Reading the interface of a minibinder against hypoxanthine phosphoribosyltransferase

The starting design was a 70-residue minibinder with three helices, set against hypoxanthine phosphoribosyltransferase from Verrucomicrobiota. All structures and binding effects described here came from computation, and none was measured.

Target sequence: MLNDIERTLLHEQTILRRLDELGEQITRDYDGRDLTVIAVLNGSILFVADLMRRIQLPLRLDCISVSSYHGGTESTGTVTFDQTSLPDVSGRHVLILDDILDTGRTLHAIRLRLREEASALSVRICVLLRKAKVRSEDLDADYVGFDIGDEFVVGYGLDYREQYRNLPFIGVLKPGALTADAVCP

Starting binder sequence: GEESPLERARRIRAEWLSGRLRYAEIMAADFDLEELIEEGLKPSPNATPEQRRSIAFNNFISSPELLAEQ

Backbone model:
């Protein structure tokens, strides 16, 4: 597993220090509000576990699991939710936590449904990683851990074929560990 | 001045990790991130100038030269 890592991009200490800062900011921004954190699983599991314990407010936690399957290799703009009902966030302030902002398709779909179907008072987005690329949606995050380049990253909850999630850091995967069609998101 | 890019990076990382600096202060600071990029970082061709600064710092603070000196 470690032999597949070209280099460490973000060490655990680096990640956690940034989460201290984000947690402080979120605590200030939501003081006096009913905060509900929505984790986008499975990739955000470590991120949410570490960040939410740094948010010094009463909060509710729920999760959403989605897939972009459409019968091919490329998304058609349809996001399939793996659950039968949305979290109950009516009248609440929602903060979505996700591991990486790439095209924005998943986050756009989640935000749209939370606003339209679940009647949230507000919906903001916090991502651990933001890719430096042109997005297919006009969507950006309200809180960003780190901007990253075009590297294919794994660890700290991020996987490749269900491997590497349990690495305590974010690393760049060696080209030899990738398939030819998985070099970019 | 006389401080090498690597020495500067080590100092900035130590100050950030200790809580003496904040990420936003580093992104706004008037120091030469382009020297950090020369330490073997992989800049994205699609990155905005702001994103390049953030990426350069993130890559630099975790670079092997800072952490795994042979």
């Amino acid at each position: 597993m470690l032999n597949d890592i070209e280099r460490t991009l973000l060490h655990e200490q680096t990640i956690l220090r940034r989460l201290d800062e984000l947690g402080e900011q979120i605590t200030r921004d939501y003081d006096g509000r009913d905060l509900t954190v929505i984790a986008v699983l499975n990739g955000s599991i470590l991120f949410v576990a570490d960040l939410m314990r740094r948010i010094q407010l009463p909060l509710r936690l729920d999760c959403i699991s989605v897939s972009s399957y459409h019968g091919g290799t490329e998304s058609t703009g349809t996001v399939t939710f793996d659950q039968t009902s949305l979290p109950d966030v009516s009248g609440r302030h929602v903060l979505i936590l996700d591991d990486i902002l790439d095209t924005g398709r998943t986050l756009h779909a989640i935000r749209l449904r939370l606003r339209e179907e679940a009647s949230a008072l507000s919906v903001r987005i916090c991502v651990l990683l933001r890719k430096a690329k042109v997005r297919s949606e006009d969507l950006d995050a309200d809180y960003v851990g780190f901007d990253i380049g075009d590297e294919f990253v794994v660890g700290y909850g991020l996987d490749y074929r269900e491997q590497y999630r349990n690495l305590p850091f974010i690393g760049v995967l060696k080209p030899g560990a990738l398939t030819a069609d998985a070099v970019c998101p | 001045g006389e401080e090498s890019p690597l020495e500067r990076a080590r100092r900035i990382r130590a100050e950030w990790l200790s809580g003496r600096l904040r990420y936003a202060e580093i992104m706004a600071a008037d120091f030469d991130l382009e020297e950090l990029i020369e330490e073997g970082l992989k800049p994205s061709p699609n990155a905005t100038p702001e994103q390049r600064r953030s990426i350069a710092f993130n890559n630099f603070i975790s670079s092997p030269e800072l952490l795994a000196e042979q």

The binder covered two neighbouring patches. On a target helix, binder W16 lay against T14, R17 and R18, also reaching strand residue F146 and hydrogen bonding to R17 and E21. Binder Y23 packed beside it on target R18. The binder's third helix ran along the target's strands, with Q51, S54 and I55 around target D147, and N58 bonded to that residue's backbone. Further along, binder I61 rested on target T14, S62 on target L9 and L67 on target H11.

Each variant was built on the best design so far, called the incumbent, and compared with it.

Variant 1. L67->F left predicted affinity about level. In the binder's C-terminal loop, leucine had rested against target H11, and phenylalanine kept that contact while extending to target Q13. An aromatic ring can pair well with histidine, but the extra nonpolar surface apparently added little beside these polar residues. The starting design remained the incumbent.

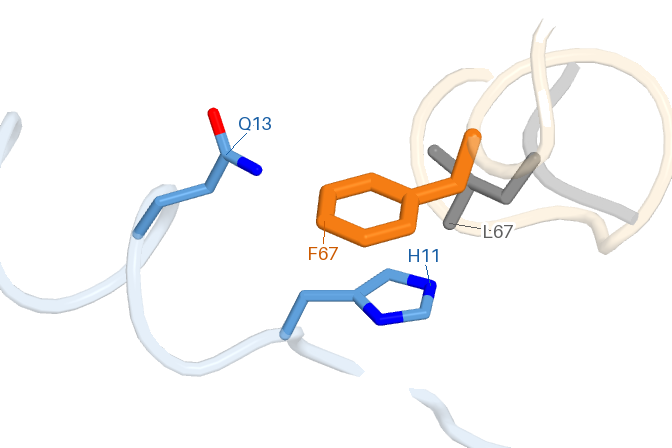
Binder L67->F beside target H11 and Q13, with the old side chain in gray, the new one in orange and target residues in blue. In every panel, a dashed line is a polar contact in that particular model; the text goes by what most predictions agree on, which may be fewer bonds.

Variant 2. L17->T made no appreciable difference by the score. The leucine, in the binder's first helix, had lain against target R17. Threonine is shorter and more polar, but the model could not place this variant reliably, so its contacts were unknown. The tie hinted that the leucine contributed little, and the substitution was not kept.

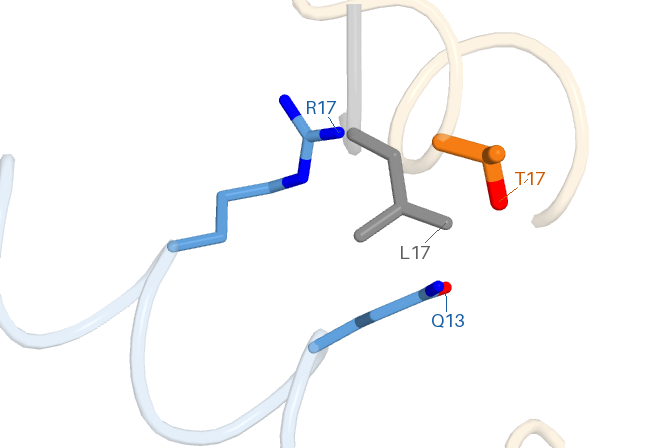
Binder L17->T with target Q13 and R17.

Variant 3. With N46->L, predicted binding was essentially unchanged. The binder's loop asparagine had only grazed target A132 and K133, whereas leucine settled against target K133 and V134. The hydrocarbon part of a lysine and a valine are reasonable partners for leucine, yet the closer fit brought no benefit, perhaps because it lay at the rim of the site. N46 stayed.

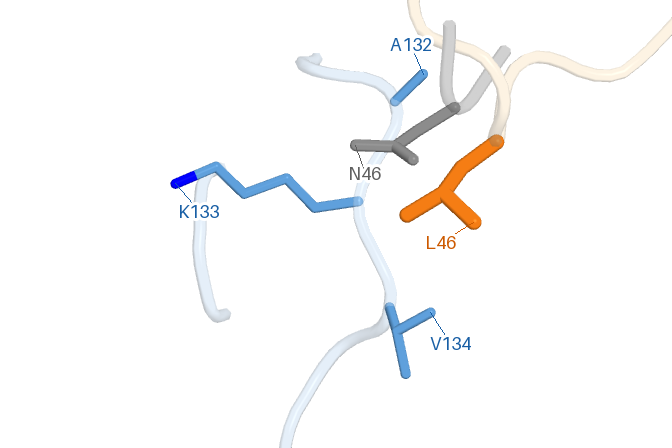
Binder L46 in place of N46, near target A132, K133 and V134.

Variant 4. L41->Q gave a predicted gain. Leucine at this binder loop position had made no lasting contact with the target. Glutamine lay against target L9, I148 and G149, and hydrogen bonded to the G149 backbone and to E151. Its methylene groups could meet the nonpolar residues while its amide served the polar ones, which probably outweighed the loss of packing between binder S62 and target L9. This became the incumbent.

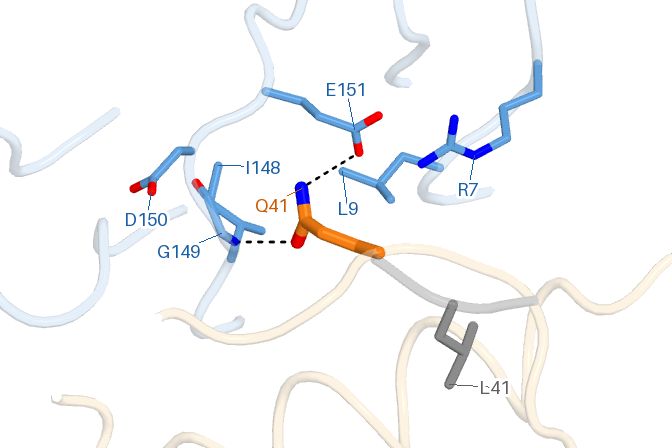
Binder L41->Q among target R7, L9, I148, G149, D150 and E151.

Variant 5. N58->L caused a large predicted loss. From the binder's third helix, asparagine had packed against target L10 and F146 while bonding to the backbone of target D147. Leucine might seem suited to those hydrophobic neighbours, but its side chain cannot hydrogen bond. No dependable pose emerged, so a stranded backbone group on the target was only a plausible explanation. N58 was retained.

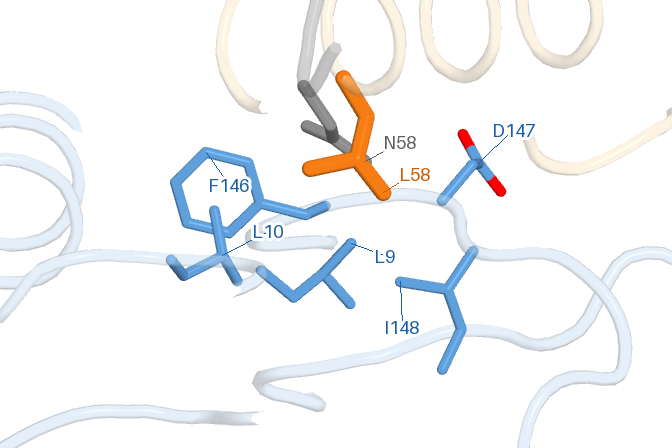
Binder N58->L with target L9, L10, F146, D147 and I148.

Variant 6. S44->P and L67->R, made together, produced a better predicted binder. In the incumbent, binder S44 only skimmed target A132 and D150, while proline sat against both and may have stiffened its loop. Arginine preserved the packing of L67 on target H11 and added a hydrogen bond to it. Binder Q41 also gained packing on target E151, and binder S54 formed a hydrogen bond to target D147. The credit could not be divided between the substitutions, and both were carried forward.

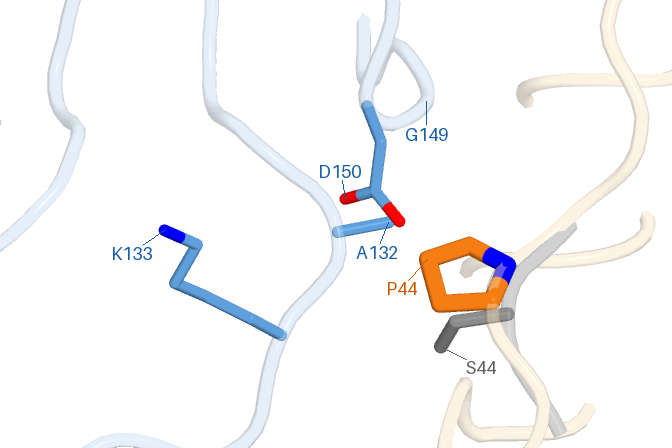
Binder S44->P beside target A132, K133, G149 and D150.

Variant 7. Predicted affinity rose with S62->A. This serine in the binder's third helix had hydrogen bonded to the backbone of target L9, whereas alanine made only glancing contact with target T8, L9 and H11. Binder Q41 also lost its packing on target E151, so the contacts did not explain the gain. Alanine's stronger preference for helices may have helped, or the serine's bond may barely have repaid the cost of shedding water. A62 joined the incumbent.

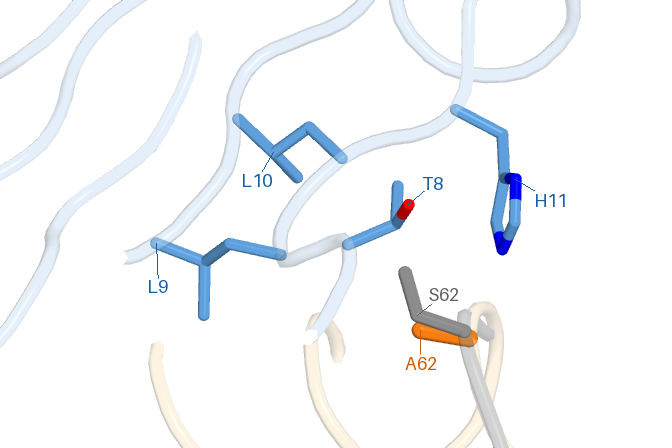
Binder S62->A next to target T8, L9, L10 and H11.

Variant 8. A24->S was inferior by the score. Alanine in the binder's second helix had no persistent target contact, and the serine variant formed hydrogen bonds from this position to target E21, including through its backbone. Binder R22, Y23 and Q51 gained packing on target E21, F146 and D147, respectively. However, binder W16 lost its bond to target E21 and its packing on R18, and binder L21 lost its backbone bond to target R17. The new interactions seemed to have displaced more valuable ones, and A24 stayed.

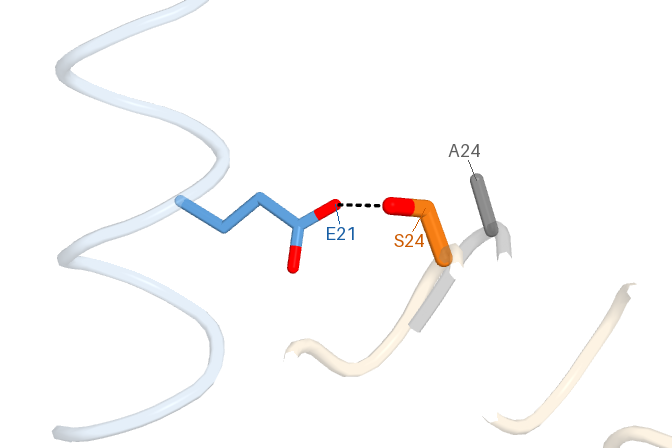
Binder A24->S and target E21.

Variant 9. For E65->R, predicted binding was stronger. Neither residue made sustained contact with the target from this binder loop position, and the only contact gained was packing of binder W16 against target E21. Reversing the charge might have altered longer-range electrostatics or the loop's conformation, but the contacts left the cause open. R65 was carried forward.

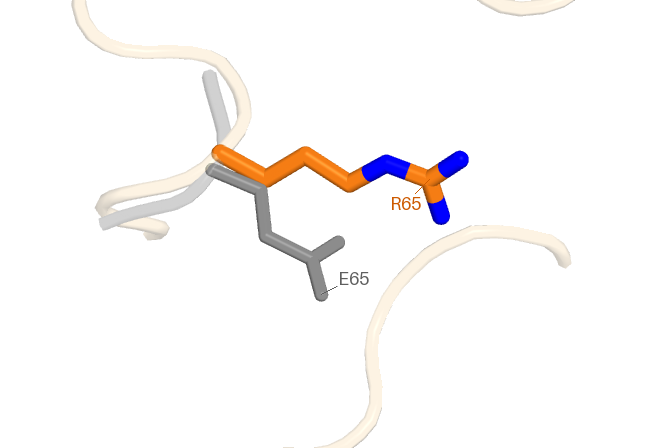
Binder E65->R, with no target residue near enough to be drawn.

Variant 10. L17->F scored about the same as the incumbent. By this stage the leucine in the binder's first helix rested on target Q13, and phenylalanine spread across target Q13, T14 and R17. Since both a smaller and a larger replacement had tied, this position appeared to have little influence. Leucine was left in place.

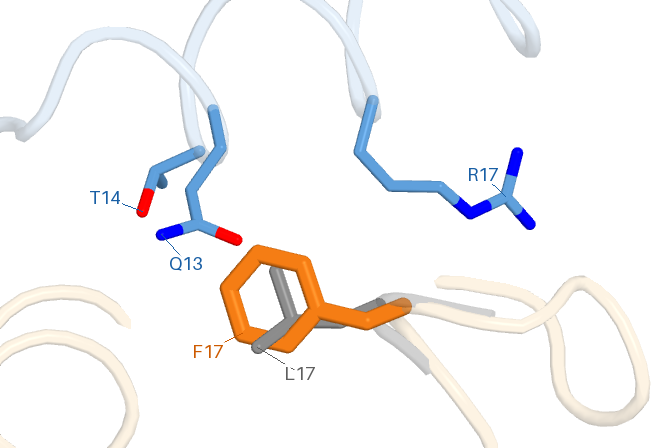
Binder L17->F against target Q13, T14 and R17.

Variant 11. Predicted affinity fell sharply with R67->H. Histidine in the binder's terminal loop still packed against target H11, but the hydrogen bond made by arginine disappeared. A long, flexible side chain could presumably reach a bonding geometry that the short ring could not. Leucine and phenylalanine had also lacked this bond in earlier designs, so it may not account for the whole drop. The incumbent kept R67.

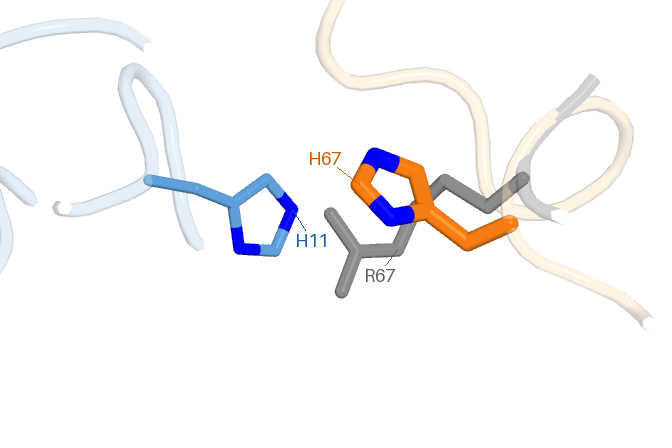
Binder R67->H beside target H11.

Variant 12. I61->R made a much poorer predicted binder. Isoleucine in the binder's third helix had packed against target T14, a compact partner well matched to a branched nonpolar side chain. The arginine variant could not be positioned with confidence. Its length and charge may have been hard to accommodate on a target helix already carrying R17 and R18. I61 was kept.

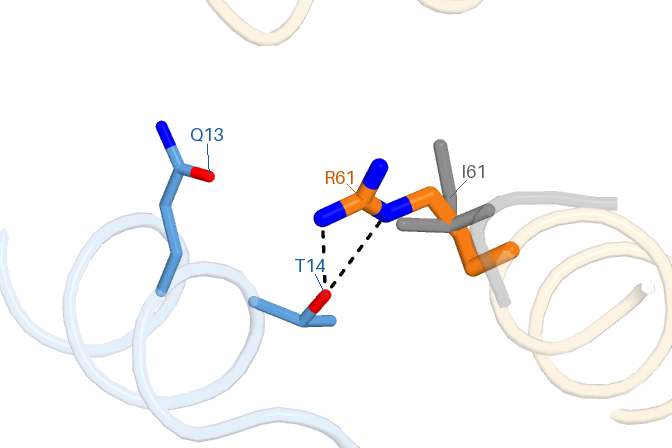
Binder I61->R near target Q13 and T14.

Variant 13. Q51->W resulted in a predicted loss. Glutamine in the binder's third helix had touched target A132, and tryptophan extended that contact to target K131. Meanwhile, binder P44 lost its packing on target G149, and binder N58 lost its packing on target F146. The bulky ring probably nudged the binder away from more useful contacts, and the substitution was dropped.

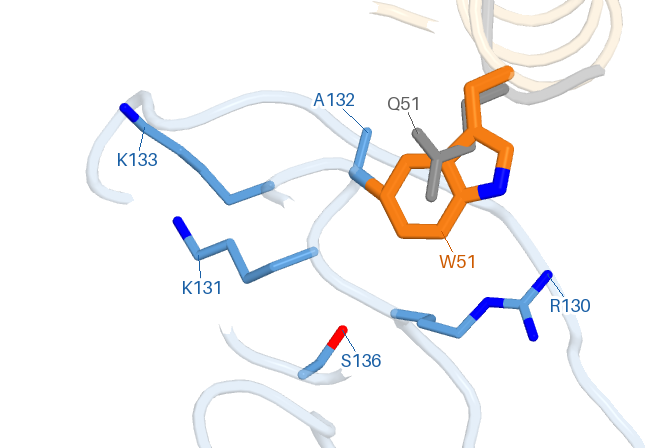
Binder Q51->W with target R130, K131, A132, K133 and S136.

Variant 14. The pair Y23->F and R67->L was far inferior by the score. Tyrosine in the binder's second helix had packed on target R18 and bonded to target E21 through its backbone, an interaction phenylalanine could in principle keep. Leucine could not reproduce the side-chain bond from binder R67 to target H11. The result agreed with the importance of R67 seen in variant 11, but with both residues changed and no trustworthy pose, the cost of removing the tyrosine hydroxyl remained unknown. Neither substitution was kept.

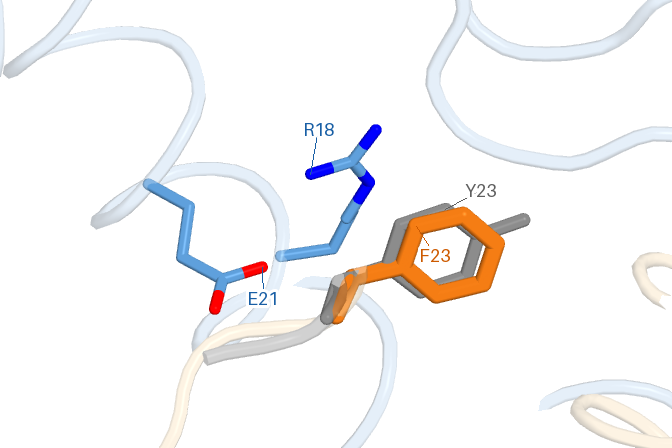
Binder Y23->F with target R18 and E21, the variant overlaid on the earlier design's pose.

Variant 15. Predicted binding was much weaker with Q41->N. Asparagine in this binder loop still touched target L9 and bonded to E151, and it found a new hydrogen bond to target R7. It lost glutamine's packing on target I148 and G149, along with the bond to the G149 backbone. Given that leucine had also been inferior here, the position seemed to need both an amide and enough length to deliver it. Q41 stayed.

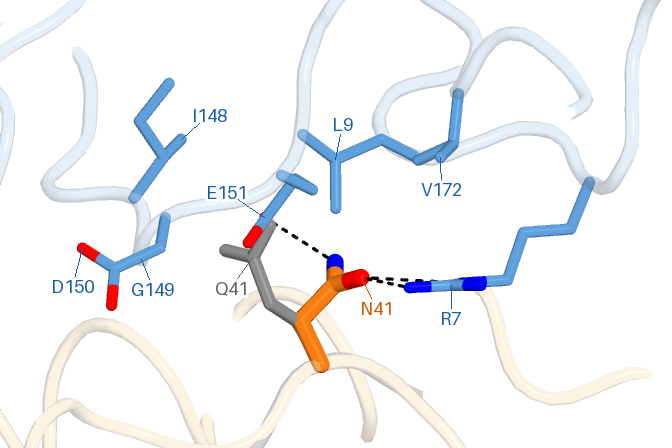
Binder Q41->N among target R7, L9, I148, G149, D150, E151 and V172.

The best design overall was variant 9, carrying L41->Q, S44->P, S62->A, E65->R and L67->R. It was a far better predicted binder than the start, and its interface was modelled with confidence.

Final binder sequence: GEESPLERARRIRAEWLSGRLRYAEIMAADFDLEELIEEGQKPPPNATPEQRRSIAFNNFIASPRLRAEQ

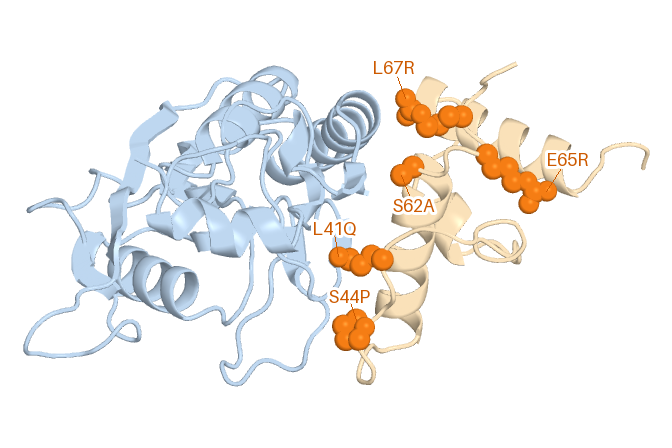
The final complex, with the target in pale blue, the binder in pale orange and side chains that differ from the start as orange spheres.

Against this target, the predictions favored well-placed amides along the stretch from target F146 to E151: binder Q41 reaching the G149 backbone and E151, and binder N58 meeting the D147 backbone. They also favored binder R67 bonded to target H11 and a compact hydrophobe, I61, on target T14. Binder W16 and Y23 covered the target helix around R17, R18 and E21, although neither was varied alone. Binder A62 and R65 helped for less evident reasons, and P44 belonged to a successful pair.

The predictions argued against shortening binder Q41, making position 58 nonpolar, or placing arginine at 61, tryptophan at 51 or histidine at 67. A serine at binder position 24 that competed for target E21 was also disfavored. Extra hydrophobic contact at binder positions 17, 46 and 67 brought no predicted benefit, so an added contact was worth judging by its chemistry and by what it displaced.